# An antibody Fv against a DUF5619 domain-containing protein

An arginine projected from a helix of the target, a DUF5619 domain-containing protein from Archaeoglobales, and the starting Fv met it with serine, phenylalanine and aspartate side chains. All structures and binding effects described here were computed, not measured.

Target: MEVEVKIKDYEIDFEKATSLANSIASNFGEAMLLSWCDYKRGVRNPDVECCGENSWEIYAKNRGGNLKIKINEDYAFMFRIQ

Starting Fv: VH: DVQLQESGPSLVKPSQTLSLTCSVTGDSITSDSWSWIRKFPGNRLEYMGYVFNEEDTHYNPSLKSRISITRDTSKNQYYLDLNSVTTEDTATYYCANDLLDYWGQGTLVTVSA VL: DIVLTQSPATLSVTPGNSVSLSCRASQSIYFNLHWYQQKSHESPRLLIKYTFLRNSGIPSRFRGRGRGTRFRLSINSVETEDFGMYFCQQDFRTSVTFGGGTKLEIK

A model of the two together, with the target as the first chain:
Amino acid sequence: MEVEVKIKDYEIDFEKATSLANSIASNFGEAMLLSWCDYKRGVRNPDVECCGENSWEIYAKNRGGNLKIKINEDYAFMFRIQ
Amino acid sequence: DVQLQESGPSLVKPSQTLSLTCSVTGDSITSDSWSWIRKFPGNRLEYMGYVFNEEDTHYNPSLKSRISITRDTSKNQYYLDLNSVTTEDTATYYCANDLLDYWGQGTLVTVSA
Amino acid sequence: DIVLTQSPATLSVTPGNSVSLSCRASQSIYFNLHWYQQKSHESPRLLIKYTFLRNSGIPSRFRGRGRGTRFRLSINSVETEDFGMYFCQQDFRTSVTFGGGTKLEIK
Repeated sequence: MEVEVKIKDYEIDFEKATSLANSIASNFGEAMLLSWCDYKRGVRNPDVECCGENSWEIYAKNRGGNLKIKINEDYAFMFRIQ
Repeated sequence: DVQLQESGPSLVKPSQTLSLTCSVTGDSITSDSWSWIRKFPGNRLEYMGYVFNEEDTHYNPSLKSRISITRDTSKNQYYLDLNSVTTEDTATYYCANDLLDYWGQGTLVTVSA
Repeated sequence: DIVLTQSPATLSVTPGNSVSLSCRASQSIYFNLHWYQQKSHESPRLLIKYTFLRNSGIPSRFRGRGRGTRFRLSINSVETEDFGMYFCQQDFRTSVTFGGGTKLEIK
């Protein structure tokens, strides 16, 4: 499952993006944030070398990640919904 | 609900290998990474490492030459092997999942001659 | 190694009052700072993930915030069940380390 959020005329930062993503995810069940990528800063969590540039996403999928939330072109978050 | 339980010896002699088992119930161990953490006397916590599979394993660099974390999916268990122990390895050992939101009860292991 | 320094080592408080616990990282860890509670003879309990996200089932009186290398856990109106040890933990990049802990005790 994937949710994409487009926000116009507002520069959202990581903290607000994470809070928004978690609020959206909580509407689908008990949500746990597994991994994320901040494309603006070039930071990903986890930063694992086993799986290339999409390693943060593969990491989450291997651990039950079943919801991806994208915010503009700036942030993406992988959640496990139970 | 996921539950974790440590088992193994409570006393190990210096220079031996400390071997612990974590039994996982309520979920398959193939659906997460599984960690070992230890707490020394004086409340200092140390992350030891995790296993997901043979190609996705991480060890604390301070332990890298002595540690092995493995799993057995048929038993739904994962293991800690710590070689060449000294009295400085005396600690309470915890198993936990990757995000450290599920923890075992902990088991005290004393290394003493 | 990324060192996490928690202060104070011990914090004495009367139930009903509010407290704030500090965690300082030796280098920037972005938002990769998590908070745990550990009571006597119990396993650690995850309170806050990624600086500010409360874990499931954690009361709203627990709130986290952070800036750069500086992070705080606030407990508004401390209840008797809140006494115990509090640890911060970081997992930035390939490093995982814990702070030395803060003991929250009844005054």

Numbering runs sequentially along each chain, without an antibody scheme. The arginine, target R63, faced VH, as did target Y59, M32, L34 and R80. VL covered the surface around target F14, W36 and N45. Each candidate was made from, and compared with, the best design so far, called the reference.

## CDR-H3 and the CDR1 loops

With VH L99→Q, the predicted hold on the target tightened, and this candidate became the reference. Glutamine lay against target M32 and L34 just as leucine had. Its methylenes can cover a hydrophobic patch while the amide stays solvated, but the contacts did not reveal why it did better.

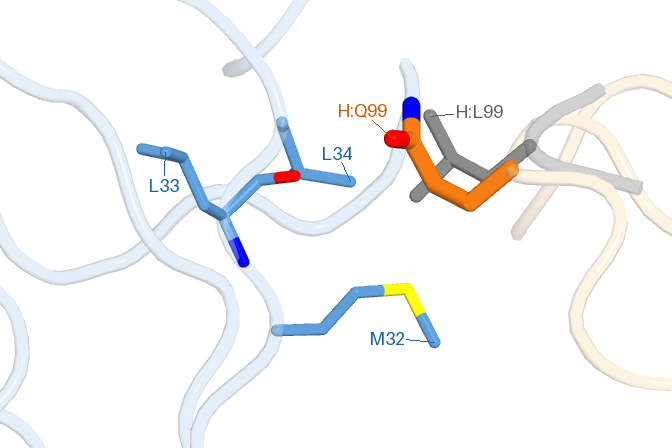
VH L99→Q beside target M32, L33 and L34, with the old side chain gray, the new one orange and target residues blue. In every panel, a dashed line is a polar contact in that particular model; the description keeps to bonds found in a majority of the models.

The VH D32→K/VH Y102→F/VL Y30→S variant was predicted to bind more weakly than the reference and was dropped. VH K32 replaced a salt bridge to target R80 with adjacent positive charges, although VH D98 turned from target Y59 to pair with R80. VL Y30 had covered target F14, W36, R41 and V43 and hydrogen-bonded to D38, whereas serine only grazed W36. VH F102 lost a faint contact with target M32. Repulsion and lost packing were both plausible causes.

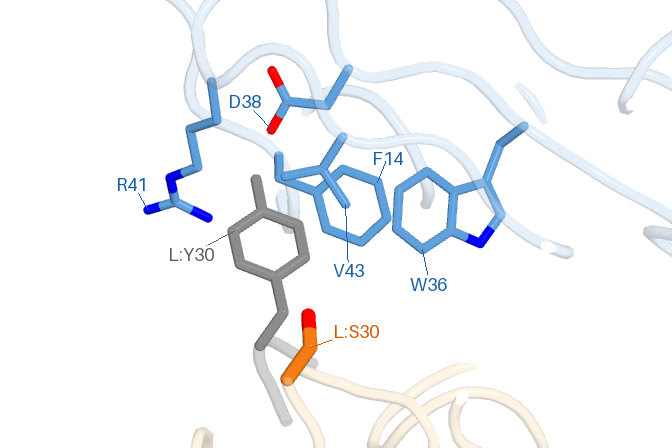
VL Y30→S with target F14, W36, D38, R41 and V43.

## Around target Y59 and R63

Checked in silico, VH Y50→K looked like an upgrade, and it was carried forward. The tyrosine had merely brushed target R63. Lysine hydrogen-bonded to target Y59, and VH D98 gained a salt bridge to R63. The flexible amine probably helped organize a polar network here.

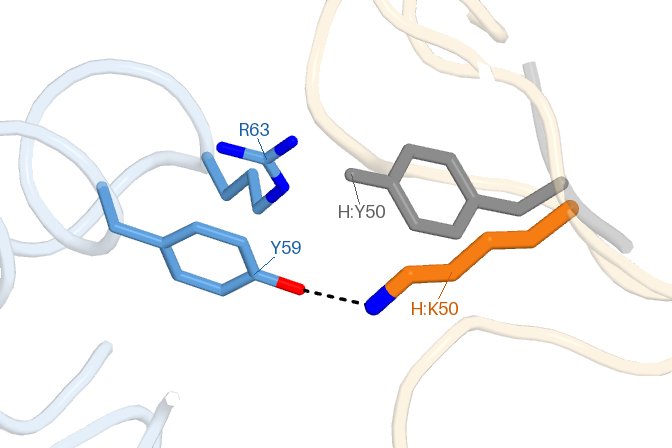
VH Y50→K with target Y59 and R63.

Scoring VH S33→E suggested far poorer binding. Serine had hydrogen-bonded to target R63, and glutamate looked richer locally, bonding to target Y59 and forming a salt bridge with R63. However, VH K50 lost Y59 and VH D98 lost R63, so the longer acid apparently displaced better-placed partners.

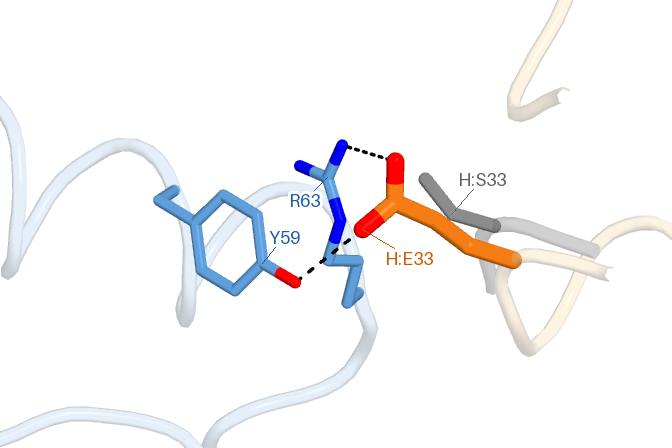
VH S33→E with target Y59 and R63.

With VH D56→E/VH D101→N/VL N55→H, the modelled grip tightened, and all three mutations entered the reference. VH E56 kept the salt bridge to target R63, VH N101 still skimmed target M32, and VL position 55 remained without a lasting contact. Glutamate's extra reach may have suited the bridge, but the contacts neither explained the gain nor singled out a mutation.

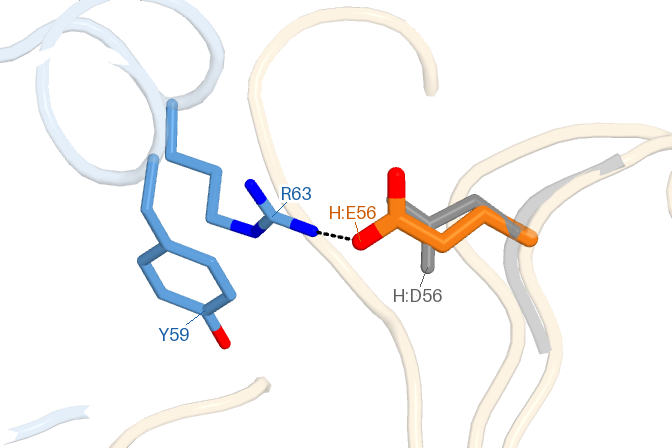
VH D56→E with target Y59 and R63.

## The VL loops and their VH neighbours

The VL Y30→F variant was predicted to bind about as well as the reference, which kept its tyrosine. Phenylalanine gave up the hydrogen bond to target D38 but still covered F14, W36, R41 and V43, suggesting that the ring mattered more than the hydroxyl.

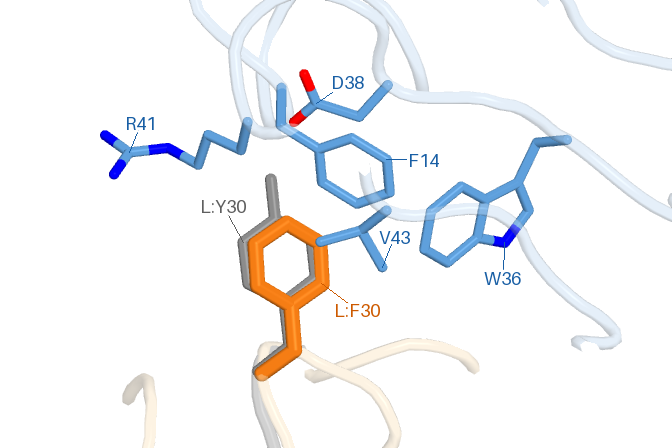
VL Y30→F with target F14, W36, D38, R41 and V43.

In silico, VH D98→I looked like a severe downgrade. Aspartate had engaged target Y59 and R63, while isoleucine, lacking a polar group, found no stable partner. The links from VH S33, K50 and D27 to target R63, Y59 and R80, respectively, also disappeared. New ones, from VH D32 to R63 and VH Y102 to R80, did not compensate. The carboxylate seemed to anchor the wider network.

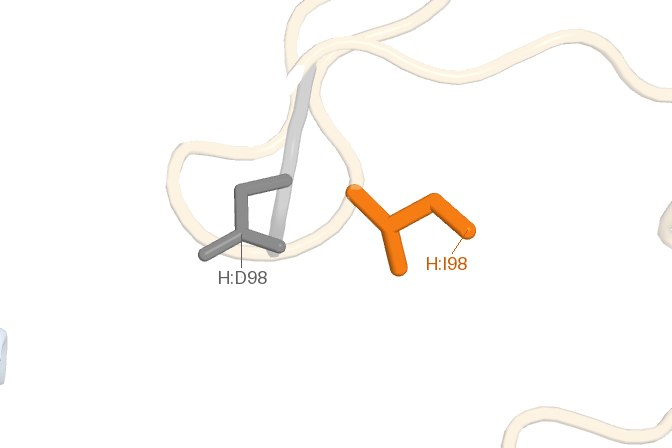
VH D98→I, with the old binder laid onto the new pose and no target residue near enough to draw.

Scoring VL F52→L suggested essentially unchanged binding, so the reference stood. Phenylalanine had rested on target F14, E15 and T18, and leucine settled against E15 and S19, with VL F31 also reaching E15. This helical surface appeared to accept either hydrophobic shape.

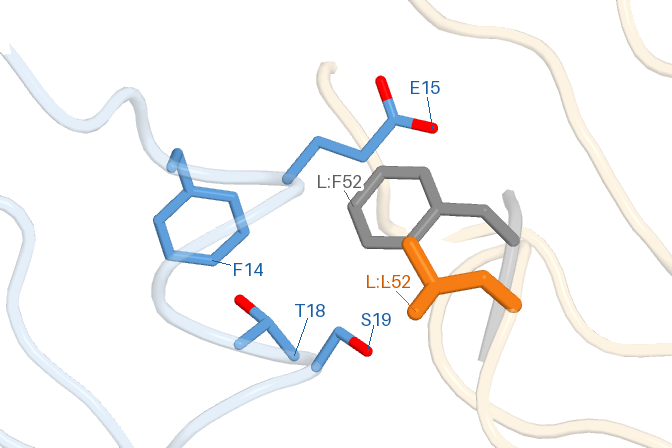
VL F52→L with target F14, E15, T18 and S19.

With VL D91→N, the computed hold stayed about the same, and the mutation was not kept. A glancing contact with target N45 became hydrogen bonding, including through the backbone. Such bonds may do little more than replace those to water.

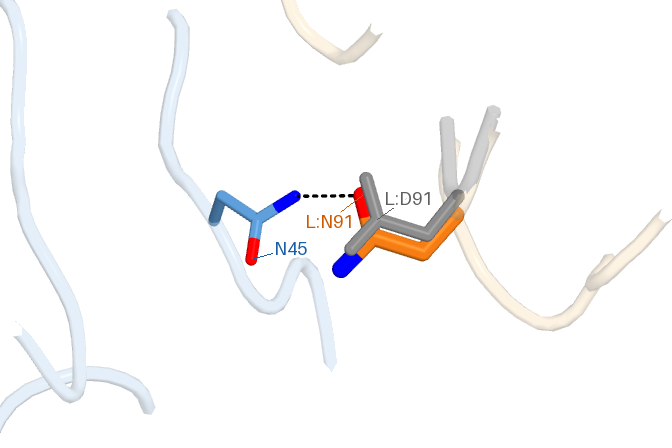
VL D91→N with target N45.

The VH D32→S/VH F52→L/VL Y50→F variant was a weaker predicted binder than the reference. VH position 32, by now only grazing target R63, did the same as serine. VH L52 kept target R63 but lost N62, and VH K50 came close to the like-charged R63. VL F50 still lay on target L33 and W36 but touched N45 without the former hydrogen bond. The cost could not be assigned to one mutation.

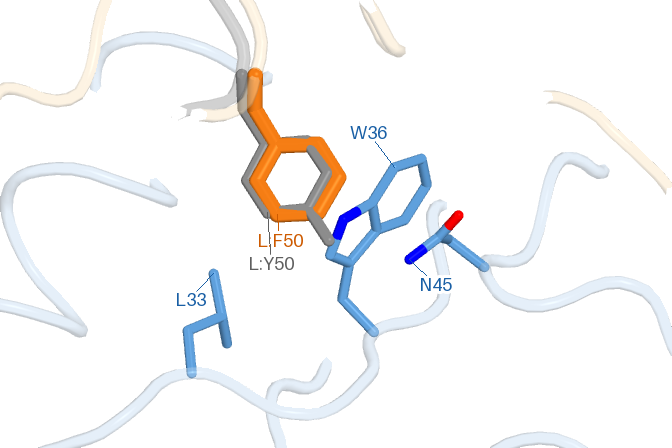
VL Y50→F with target L33, W36 and N45.

Checked computationally, VH D98→L/VL D91→K/VL T94→D looked much worse. Beforehand, VH D98 had bonded to target Y59 and R63, VL D91 had brushed target N45, and VL T94 had no regular partner. The variant could not be placed reliably, so its contacts were unknown. Losing the VH carboxylate was a reasonable suspect given the isoleucine result, though the VL mutations may have contributed.

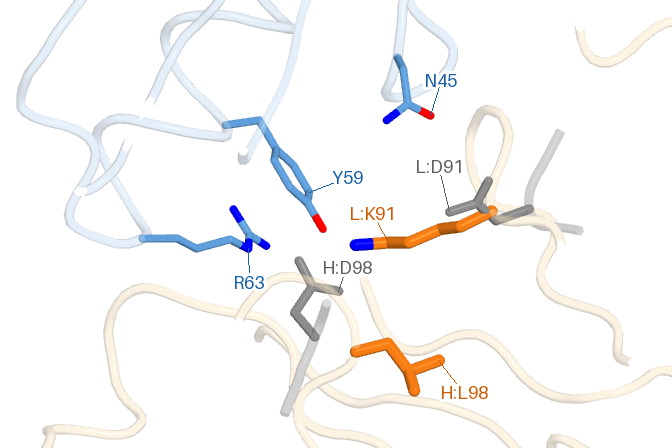
VH D98→L/VL D91→K, laid onto the earlier design's pose, with target N45, Y59 and R63.

## CDR-L2 and CDR-H1

Scoring VL L53→N pointed to similar binding, and leucine stayed. Packing against target N22 was exchanged for a hydrogen bond to target T18, while VL Y30 slipped off target F14. The position seemed to tolerate polar and nonpolar side chains alike.

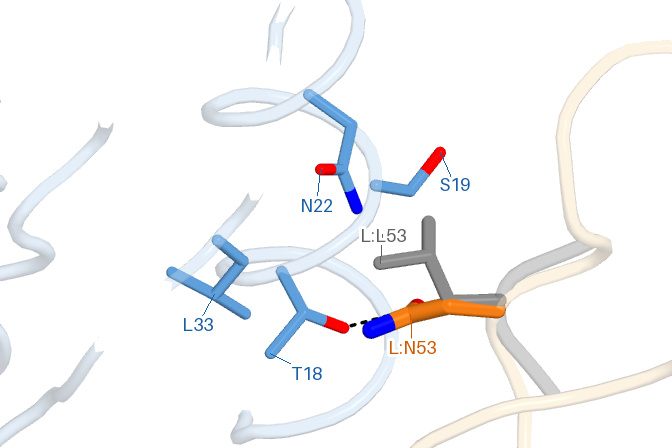
VL L53→N with target T18, S19, N22 and L33.

With VH D32→Y, the predicted hold loosened. Where aspartate had hardly reached target R63, the ring packed against target M32 and R80, and VH S31 gained a backbone hydrogen bond to R80. Yet VH K50 lost its bond to target Y59, which may have outweighed the added surface.

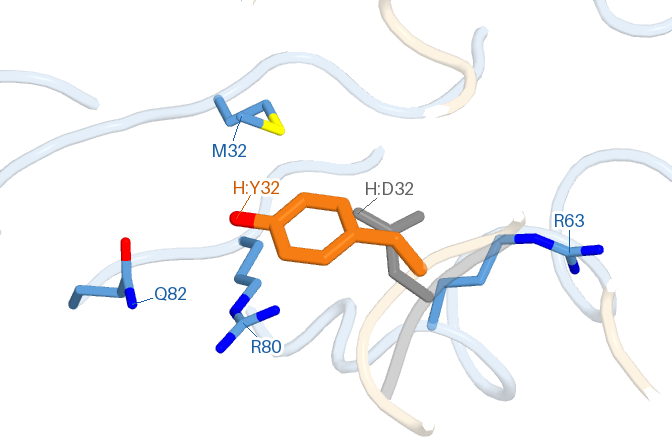
VH D32→Y with target M32, R63, R80 and Q82.

The VL Y50→S variant was modelled as weaker than the reference. Tyrosine had lain across target L33 and W36 and hydrogen-bonded to N45, whereas serine only skimmed L33 and W36. VL L53 and D91 picked up target L33 and N45, respectively, but VH D98 lost its bridge to target R63. Removing the ring apparently unsettled the VH side too.

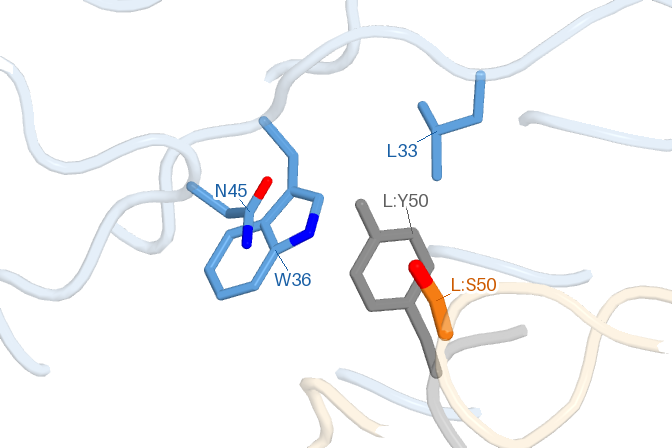
VL Y50→S with target L33, W36 and N45.

## The rim and the surface around target W36

In silico, VH Y102→I looked like a wash and was left behind. Tyrosine had made only fleeting contact with target Q82, and isoleucine made none that persisted, so there was probably little to lose.

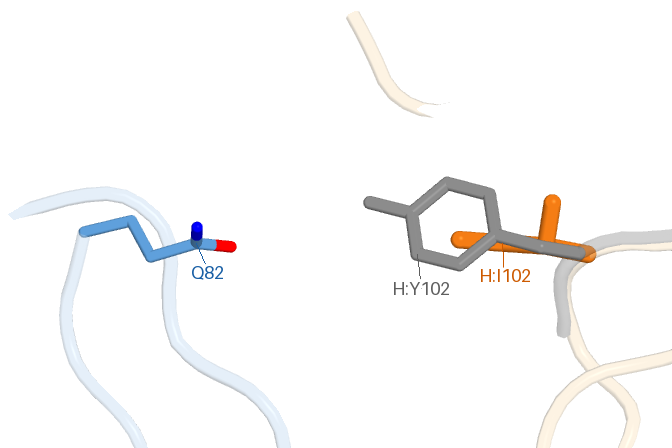
VH Y102→I with target Q82.

Scoring VL T94→K suggested no real change in binding, and threonine was retained. Lysine reached target E49 from a previously unengaged position, but it packed there without forming a salt bridge. Opposite charges merely lying close seemed to offer little.

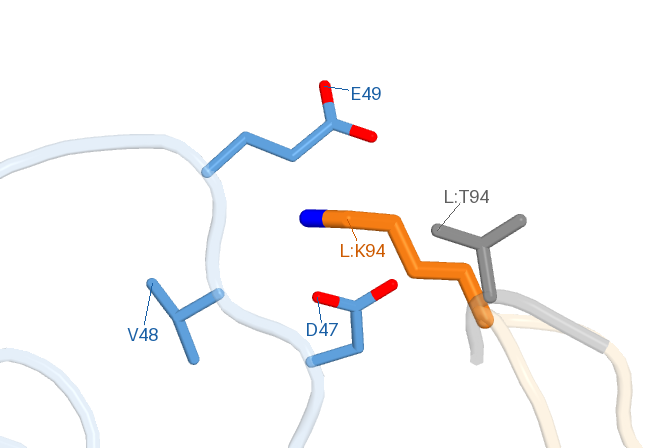
VL T94→K with target D47, V48 and E49.

With VH D32→I/VL Y30→F/VL L53→P, the computed hold loosened sharply. VH I32 packed more fully against target R63, but VH K50 lost target Y59 and VH D98 lost R63. VL F30 retained only target V43, and VL position 53 shifted from target N22 to T18. Since VL Y30→F alone had been neutral, the likelier causes were isoleucine crowding the arginine, proline distorting CDR-L2, or the combination.

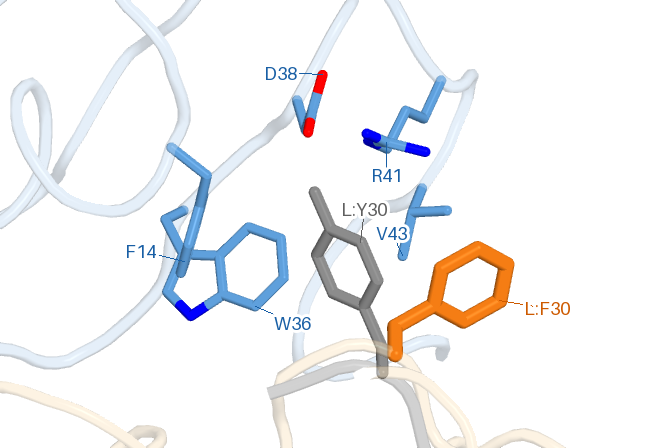
VL Y30→F in the combined candidate, with target F14, W36, D38, R41 and V43.

## The whole interface

The best design carried VH Y50→K/VH D56→E/VH L99→Q/VH D101→N/VL N55→H. It was predicted to bind far better than the starting Fv, and its interface was modelled with confidence.

Final Fv: VH: DVQLQESGPSLVKPSQTLSLTCSVTGDSITSDSWSWIRKFPGNRLEYMGKVFNEEETHYNPSLKSRISITRDTSKNQYYLDLNSVTTEDTATYYCANDQLNYWGQGTLVTVSA VL: DIVLTQSPATLSVTPGNSVSLSCRASQSIYFNLHWYQQKSHESPRLLIKYTFLRHSGIPSRFRGRGRGTRFRLSINSVETEDFGMYFCQQDFRTSVTFGGGTKLEIK

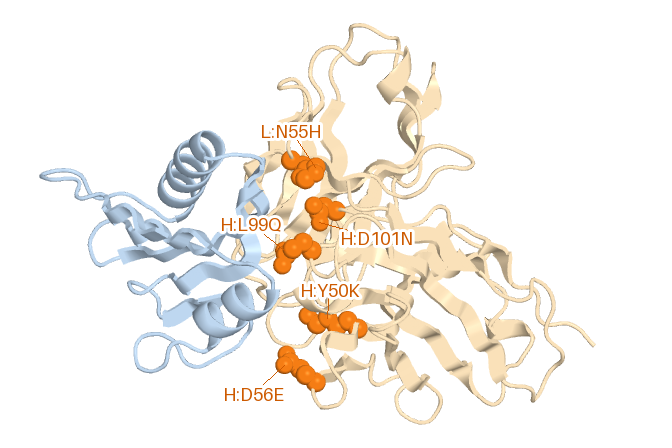
The final complex, with the target pale blue, the binder pale orange and side chains that differ from the start as orange spheres.

Above all, the predictions favored an intact polar network around target Y59 and R63: aspartate at VH 98, lysine at VH 50 and a small serine at VH 33, accompanied by an acid at VH 56 and a ring at VH 52. They preferred glutamine to leucine at VH 99, over target M32 and L34. On VL, they favored an aromatic side chain at position 50 and probably at 30, where the hydroxyl was dispensable. VL 52, 53, 91 and 94 and VH 102 each tolerated the single mutation tried.

The predictions argued against a hydrophobic residue at VH 98, a competing acid at VH 33, bulk at VH 32 and trimming the VL rings over target W36 to serine. New contacts never made up for a broken link from VH K50 or D98 to the target's Y59 and R63.